Engineer: The target is a DUF4468 domain-containing protein from Flavobacterium.

Target sequence: MKRFLHYFLIFSAFSTYAQIKVEVTPNGINPNQIQETIPSMTDERFIELSQMWIAEFSRGESNITEVTANSLTIDAMRDNAFLYRNKGETFLHNIKYQLKISKNGDTYTSSIKILEIYARKVLLESTIADYFLPNGILKEGFEEVKPSLERSLNIILNSYDRYLKTTKS

Starting minibinder sequence: MTREERRERLARQFDEFVREAKAAGRVLTEDSIEDLAAYVTGGGPISFDDFQFLYFKLLEYLRAQ

The two are predicted to dock like this:
Amino acid sequence: MKRFLHYFLIFSAFSTYAQIKVEVTPNGINPNQIQETIPSMTDERFIELSQMWIAEFSRGESNITEVTANSLTIDAMRDNAFLYRNKGETFLHNIKYQLKISKNGDTYTSSIKILEIYARKVLLESTIADYFLPNGILKEGFEEVKPSLERSLNIILNSYDRYLKTTKS
Amino acid sequence: MTREERRERLARQFDEFVREAKAAGRVLTEDSIEDLAAYVTGGGPISFDDFQFLYFKLLEYLRAQ
Repeated sequence: MKRFLHYFLIFSAFSTYAQIKVEVTPNGINPNQIQETIPSMTDERFIELSQMWIAEFSRGESNITEVTANSLTIDAMRDNAFLYRNKGETFLHNIKYQLKISKNGDTYTSSIKILEIYARKVLLESTIADYFLPNGILKEGFEEVKPSLERSLNIILNSYDRYLKTTKS
Repeated sequence: MTREERRERLARQFDEFVREAKAAGRVLTEDSIEDLAAYVTGGGPISFDDFQFLYFKLLEYLRAQ
């Protein structure tokens, strides 16, 4: 009885989060900018929390390429970010992604894009668009690219959003 | 260069890579795709088409052992 009530409360807490969802298209990530409300904080605290988040989330596999009074640009790695199957083989790809994050009063905006794609440690010349036909349908054999990459991007974006909304100064 | 010419070149480079591995007593595995890609590109980026072509060549070789 006590464990059942505990599980119920945990579920209720998770259900109060707005879930960020993005779509992977041949033309980029849609929406190309996400806006969310945040708890009251200074611009300085916003920058500090964002730096703490990426250091923990990426386990140090990140580089902050630009910092201003209210914004950051972050390049980071994600292993096994998407997959597809071809001729009975599963191909897992790593990505280097870029987050651009800005605070404006009681909101922040973020955008995410894919900078590089890796097969194991091998840099591919490919972009995400190369997995799509011109009409936006996935090429044969690449049907899983879109849903698997969207899952990874949503994990990244929601991890950051939860960190800002739940971490106390 | 045409696609056919590129594939023929990649196939020759694969055969060279295998010959060099045998001569050196190295055992190839699926992980050898990293060294093979680097051999073909000189350590630069590779297209996913070339990567897949080489990877399936490697798998065919390994399964024939």

Analyst: All structures and binding outcomes here are computed predictions, with no experiments behind them.

Engineer: Could the binder substitutions S to P at position 47 and F to Y at position 48 boost binding?

Analyst: Yes, predicted binding improves, and both carry forward. P47 rests against target E125, which serine only grazed. Y48 keeps the backbone hydrogen bond to target S126 and the packing with D130 and F142, and adds Y131. Either substitution could be responsible.

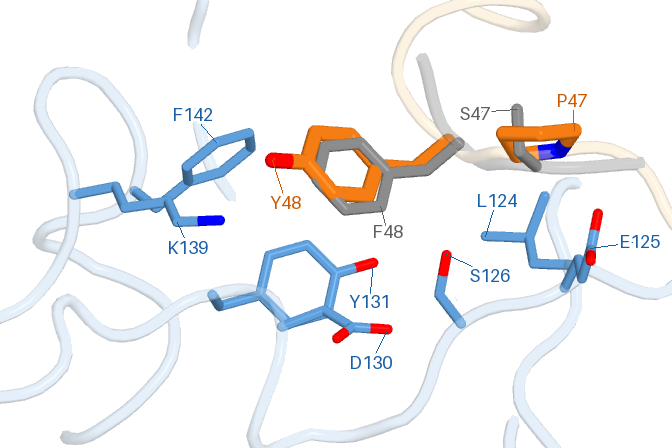
Substitutions S to P at position 47 and F to Y at position 48, old side chains gray and new orange, with target E125, Y131 and F142 in blue. Only one of the repeated predictions is pictured each time, with dashes for its possible hydrogen bonds; the text counts only contacts that most of the models share.

Engineer: Does F to V at position 56, with R to I at position 63, improve binding?

Analyst: No, predicted binding is far worse. F56 lies against target N86, K87, E89 and F91, whereas the small valine only brushes F91. I63 loses arginine's salt bridge to target E89. Both losses plausibly contribute.

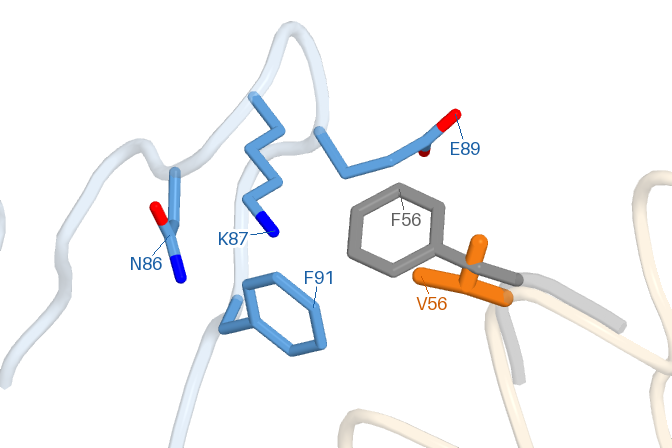
F to V at position 56, with target N86, K87, E89 and F91.

Engineer: Would I to N at position 46, with F to H at position 56, strengthen, weaken or preserve binding?

Analyst: Weaken it greatly, by this prediction. I46 pairs its backbone with target L123 and E125, and F56 covers the patch around target F91. Both become more polar, but the variant cannot be placed reliably, so its contacts are unknown.

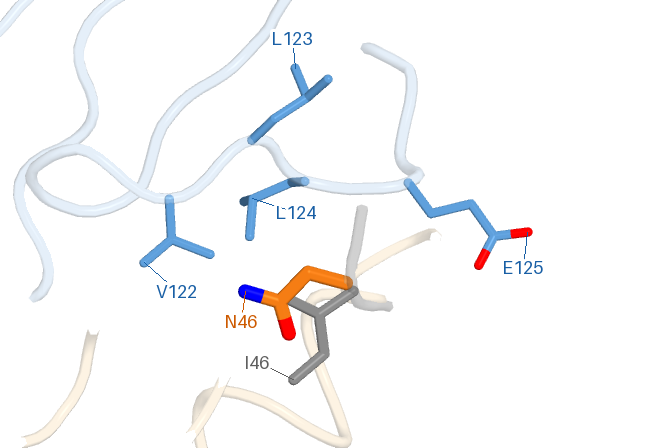
I to N at position 46, overlaid on the earlier design's pose, with target V122 through E125.

Engineer: Is E to Y at position 34, with F to W at position 56, favourable?

Analyst: No, it is predicted to be strongly unfavourable. E34 sits against target R120 through V122, and F56 against the F91 patch. The bulkier replacements may not fit, but there is no trustworthy model of this complex to check.

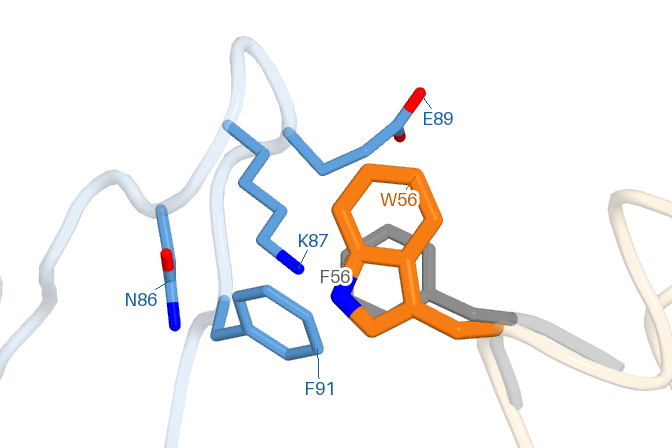
F to W at position 56, with target N86, K87, E89 and F91.

Engineer: Describe how affinity responds to E to V at position 34 with Y to M at position 48.

Analyst: Predicted affinity rises, making this the best design so far. V34 only skims target R120 through V122, where glutamate packed, while binder Y55 gains a hydrogen bond to R120. M48 retains target Y131 and F142, and its flexibility may suit those rings. The two effects aren't separated.

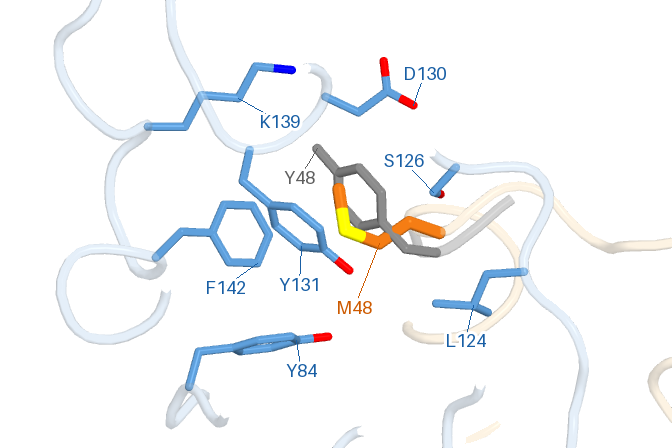
Y to M at position 48, with target D130, Y131 and F142.

Engineer: Could F to L at position 56 boost binding?

Analyst: No, predicted binding stays level, so F56 remains. Leucine keeps target E89 and F91 but gives up N86 and K87, suggesting that those last two contacts matter less.

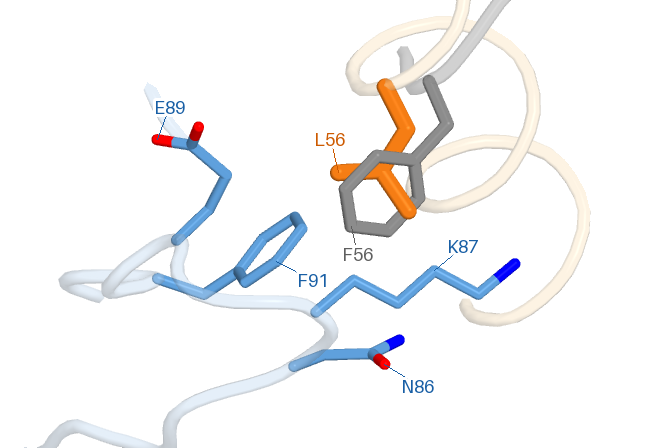
F to L at position 56, with target N86, K87, E89 and F91.

Engineer: Does I to N at position 46, with P to K at position 47, improve binding?

Analyst: No, modelled binding is much worse. N46 keeps the backbone pairing with target L123 and E125, and K47 replaces proline's packing against E125 with a salt bridge. Those contacts don't explain the drop; losing hydrophobic bulk and proline's rigidity may unsettle the binder's loop.

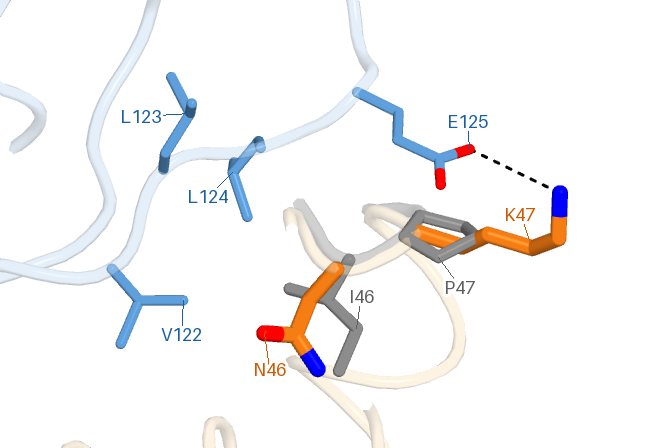
I to N at position 46 and P to K at position 47, with target V122 through E125.

Engineer: What is your estimate for V to S at position 34 with P to G at position 45?

Analyst: Predicted binding weakens. S34 hydrogen-bonds to the backbone of target R120, which valine only skimmed, but G45 loses most of proline's contact with target L123 and E125. Binder Y55 also loses its hydrogen bond to R120. The losses seem to outweigh the gain.

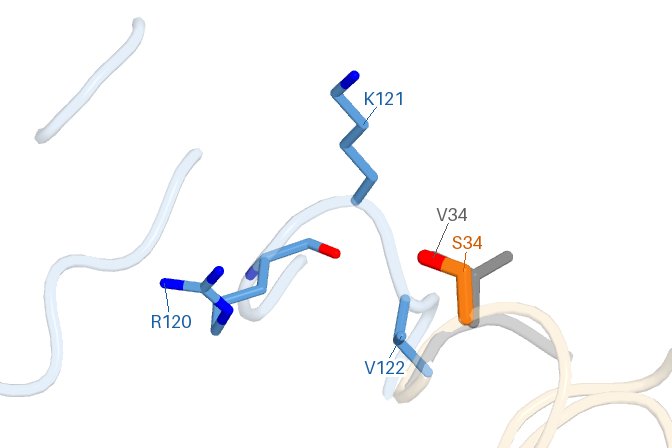
V to S at position 34, with target R120, K121 and V122.

Engineer: Is M to F at position 48, with F to L at position 56, favourable?

Analyst: No, the prediction is unfavourable. F48 meets target S126, D130 and F142 but lacks methionine's contact with Y131. L56 again releases target N86 and K87. That was neutral alone, so suspicion falls on F48.

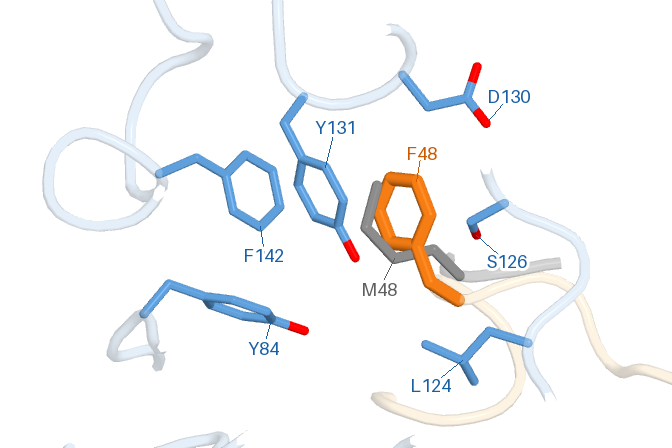
M to F at position 48, with target S126, D130, Y131 and F142.

Engineer: Describe the effect of A to N at position 37 with I to L at position 46.

Analyst: Predicted affinity holds steady, and neither is kept. N37 touches target V122 as alanine did. L46 also reaches V122 and preserves the backbone pairing with target L123 and E125, so a similar hydrophobic residue seems acceptable.

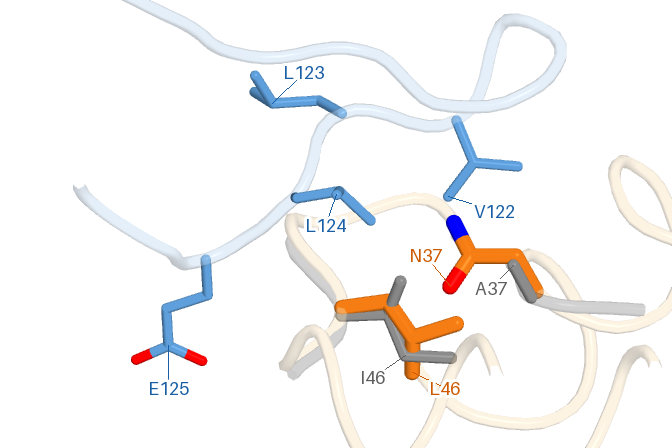
A to N at position 37 and I to L at position 46, with target V122 through E125.

Engineer: Could P to W at position 45, with I to T at position 46, boost binding?

Analyst: No, predicted binding drops sharply. Both positions keep their contacts with target L123 and E125, though binder Y55 loses its hydrogen bond to target R120. The contacts explain little; the binder's loop may hold its shape less well.

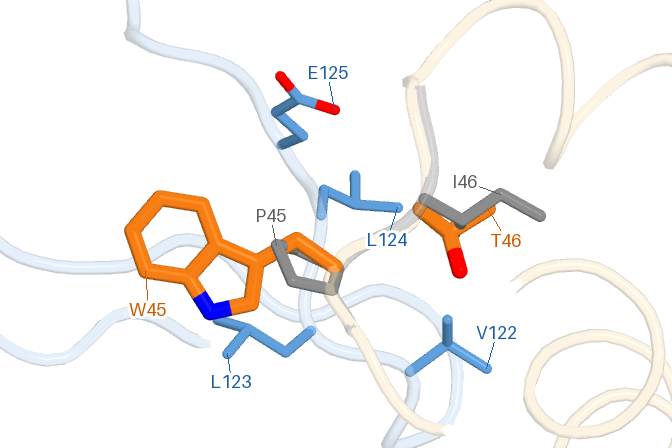
P to W at position 45 and I to T at position 46, with target V122 through E125.

Engineer: Does P to Q at position 45 alone improve binding?

Analyst: No, predicted binding is worse. Glutamine lies against target L123 and E125 just as proline does. Proline's advantage may therefore be its constrained backbone, next to the pairing at binder position 46.

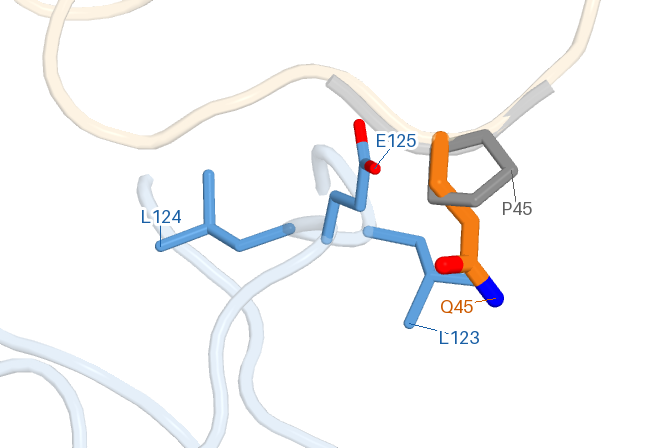
P to Q at position 45, with target L123, L124 and E125.

Engineer: Would Q to Y at position 52 strengthen, weaken or preserve binding?

Analyst: Strengthen it, by this prediction, and Y52 joins the best design so far. Glutamine reaches only target Y84. Tyrosine nestles among target Y84, F91, Y131 and F142 and hydrogen-bonds to H93 and Y131. A ring with a polar tip appears well matched to this aromatic pocket.

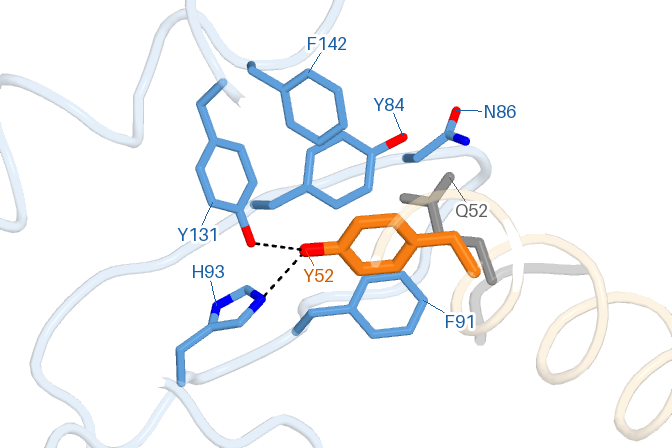
Q to Y at position 52, with target Y84, F91, H93, Y131 and F142.

Engineer: With Y52 in place, is F to L at position 56 favourable?

Analyst: It is predicted to be neutral, and F56 stays. Leucine again holds target E89 and F91 without N86 and K87, apparently providing enough hydrophobic surface.

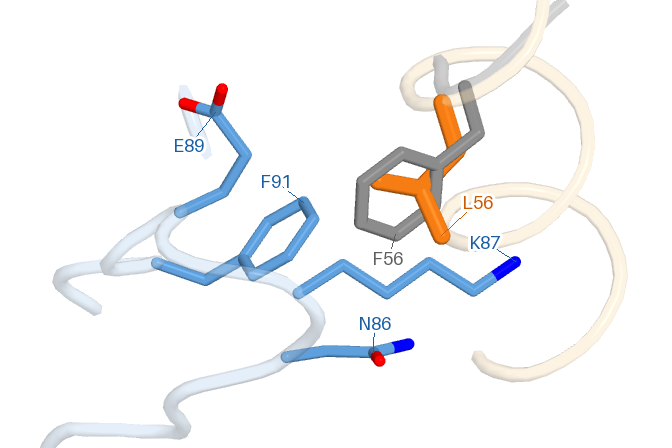
F to L at position 56, with target N86, K87, E89 and F91.

Engineer: Describe how affinity responds to L to N at position 59.

Analyst: Predicted affinity falls steeply. Leucine leans on target E89, while asparagine makes no lasting contact. Binder F56 also loses target N86 and K87, and binder Y52 its packing with target Y131. L59 may help seat the whole helix.

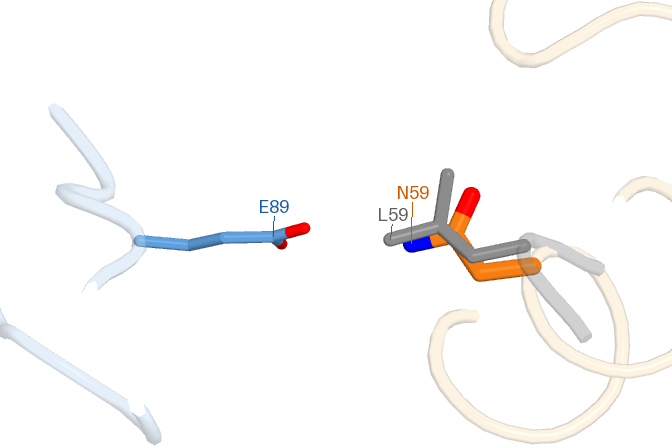
L to N at position 59, with target E89.

Engineer: Could E to P at position 30, with G to K at position 44, boost binding?

Analyst: No, binding is expected to stay level, and neither is kept. P30 loses glutamate's salt bridge to target R120, but binder D31 forms one instead, perhaps compensating. Position 44 has no stable target contact either way.

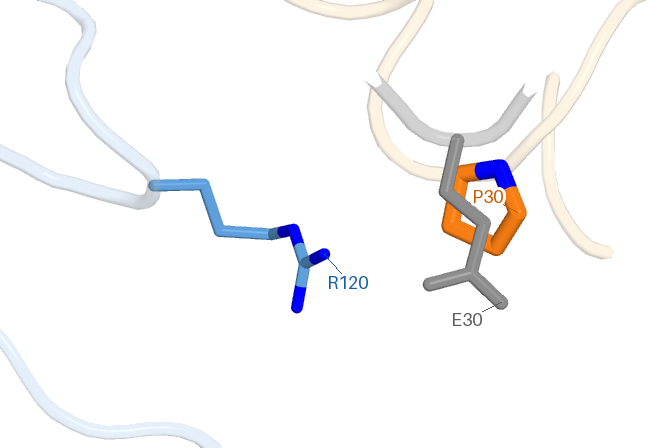
E to P at position 30, with target R120.

Engineer: Does E to A at position 8, with M to L at position 48, improve binding?

Analyst: No, predicted binding is far worse. L48 keeps most of methionine's contacts, but binder F51 loses its packing with target F91, and binder Y52 with target Y131. Branched leucine may disturb its neighbours. Position 8 doesn't engage the target, though an effect on the binder's fold remains possible.

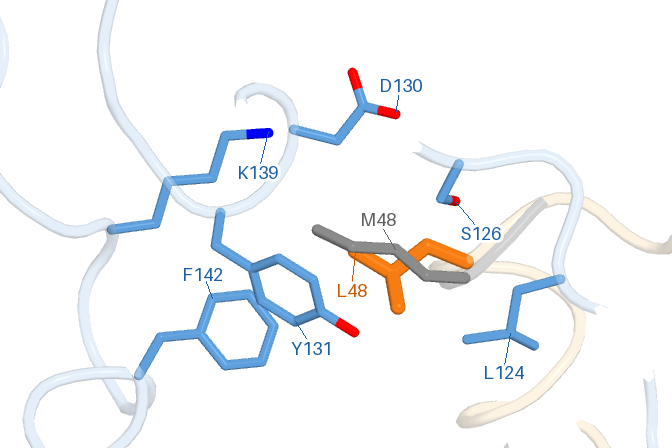
M to L at position 48, with target S126, D130, Y131 and F142.

Engineer: What is your estimate for M to K at position 48 with Y to I at position 52?

Analyst: Predicted binding is preserved, and neither carries forward. Like methionine, K48 lies along target D130, Y131 and F142. It adds a hydrogen bond to the D130 backbone but approaches the like-charged target K139. I52 keeps target Y84, F91 and F142 without tyrosine's hydrogen bonds. Gains and losses may cancel.

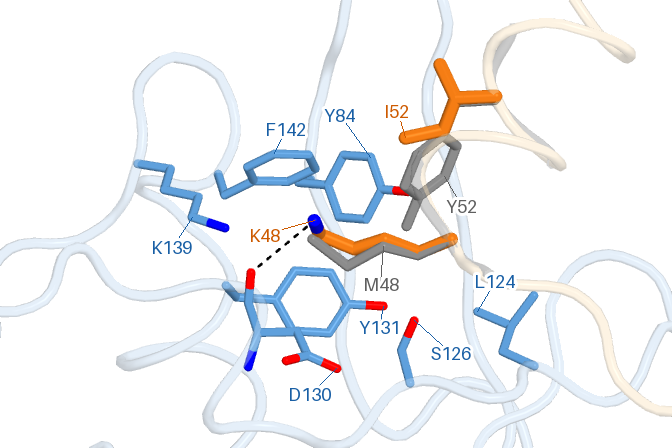
M to K at position 48 and Y to I at position 52, with target Y84, D130, K139 and F142.

Engineer: Is M to F at position 48, with Y to Q at position 52, favourable?

Analyst: No, the prediction is strongly unfavourable. Q52 gives up the aromatic packing, leaving a hydrogen bond to target Y84. F48 shifts toward target Y84, H93 and L124 and loses the backbone bond to S126. Earlier variants suggest that both substitutions hurt.

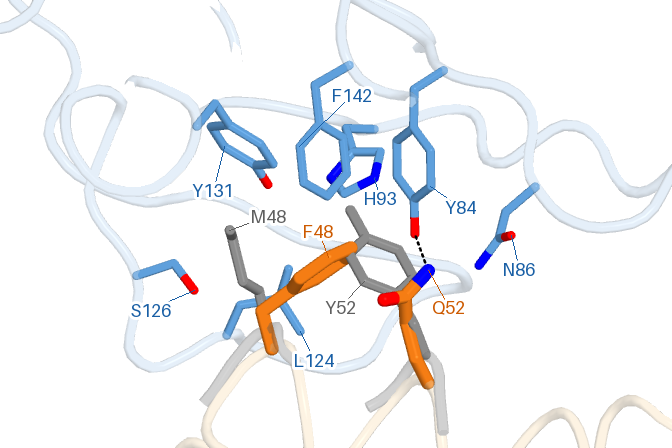
M to F at position 48 and Y to Q at position 52, with target Y84, H93, L124 and F142.

Engineer: Which design is best overall?

Analyst: The one carrying E to V at position 34, S to P at position 47, F to M at position 48 and Q to Y at position 52. It is predicted to bind far better than the start, with a confidently modelled interface.

Final sequence: MTREERRERLARQFDEFVREAKAAGRVLTEDSIVDLAAYVTGGGPIPMDDFYFLYFKLLEYLRAQ

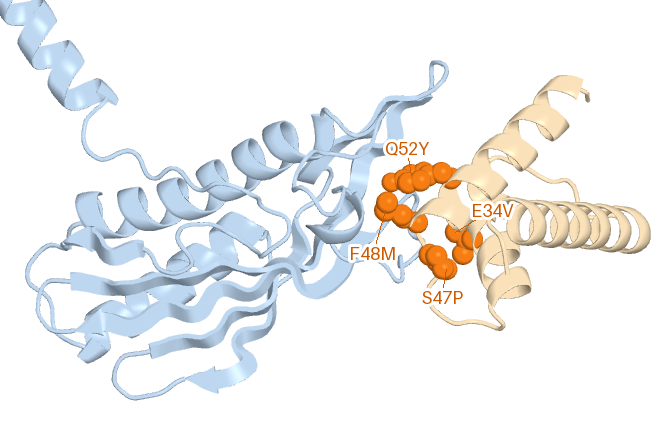
The final complex, target pale blue and binder pale orange, with side chains that differ from the start as orange spheres.

Engineer: What does this target want from a binder?

Analyst: The predictions favour a binder loop whose backbone pairs with target L123 and E125, with prolines at 45 and 47 around a hydrophobic isoleucine or leucine at 46. Variants that replace P45 or make position 46 polar fare worse, even when the pairing survives.

At the target's aromatic pocket, they favour tyrosine at binder position 52 and a flexible, unbranched methionine at 48, with K48 and I52 together an equal alternative. Avoid glutamine at 52, and probably phenylalanine or leucine at 48.

Along the same helix, binder F51 and Y55 cover target F91 and R120, though neither is varied. Position 56 suits phenylalanine or leucine, while valine, histidine and tryptophan appear only in paired substitutions that fare badly. Keep the hydrophobic L59, and probably the salt bridges from binder R63 to target E89 and from binder E30 or D31 to target R120.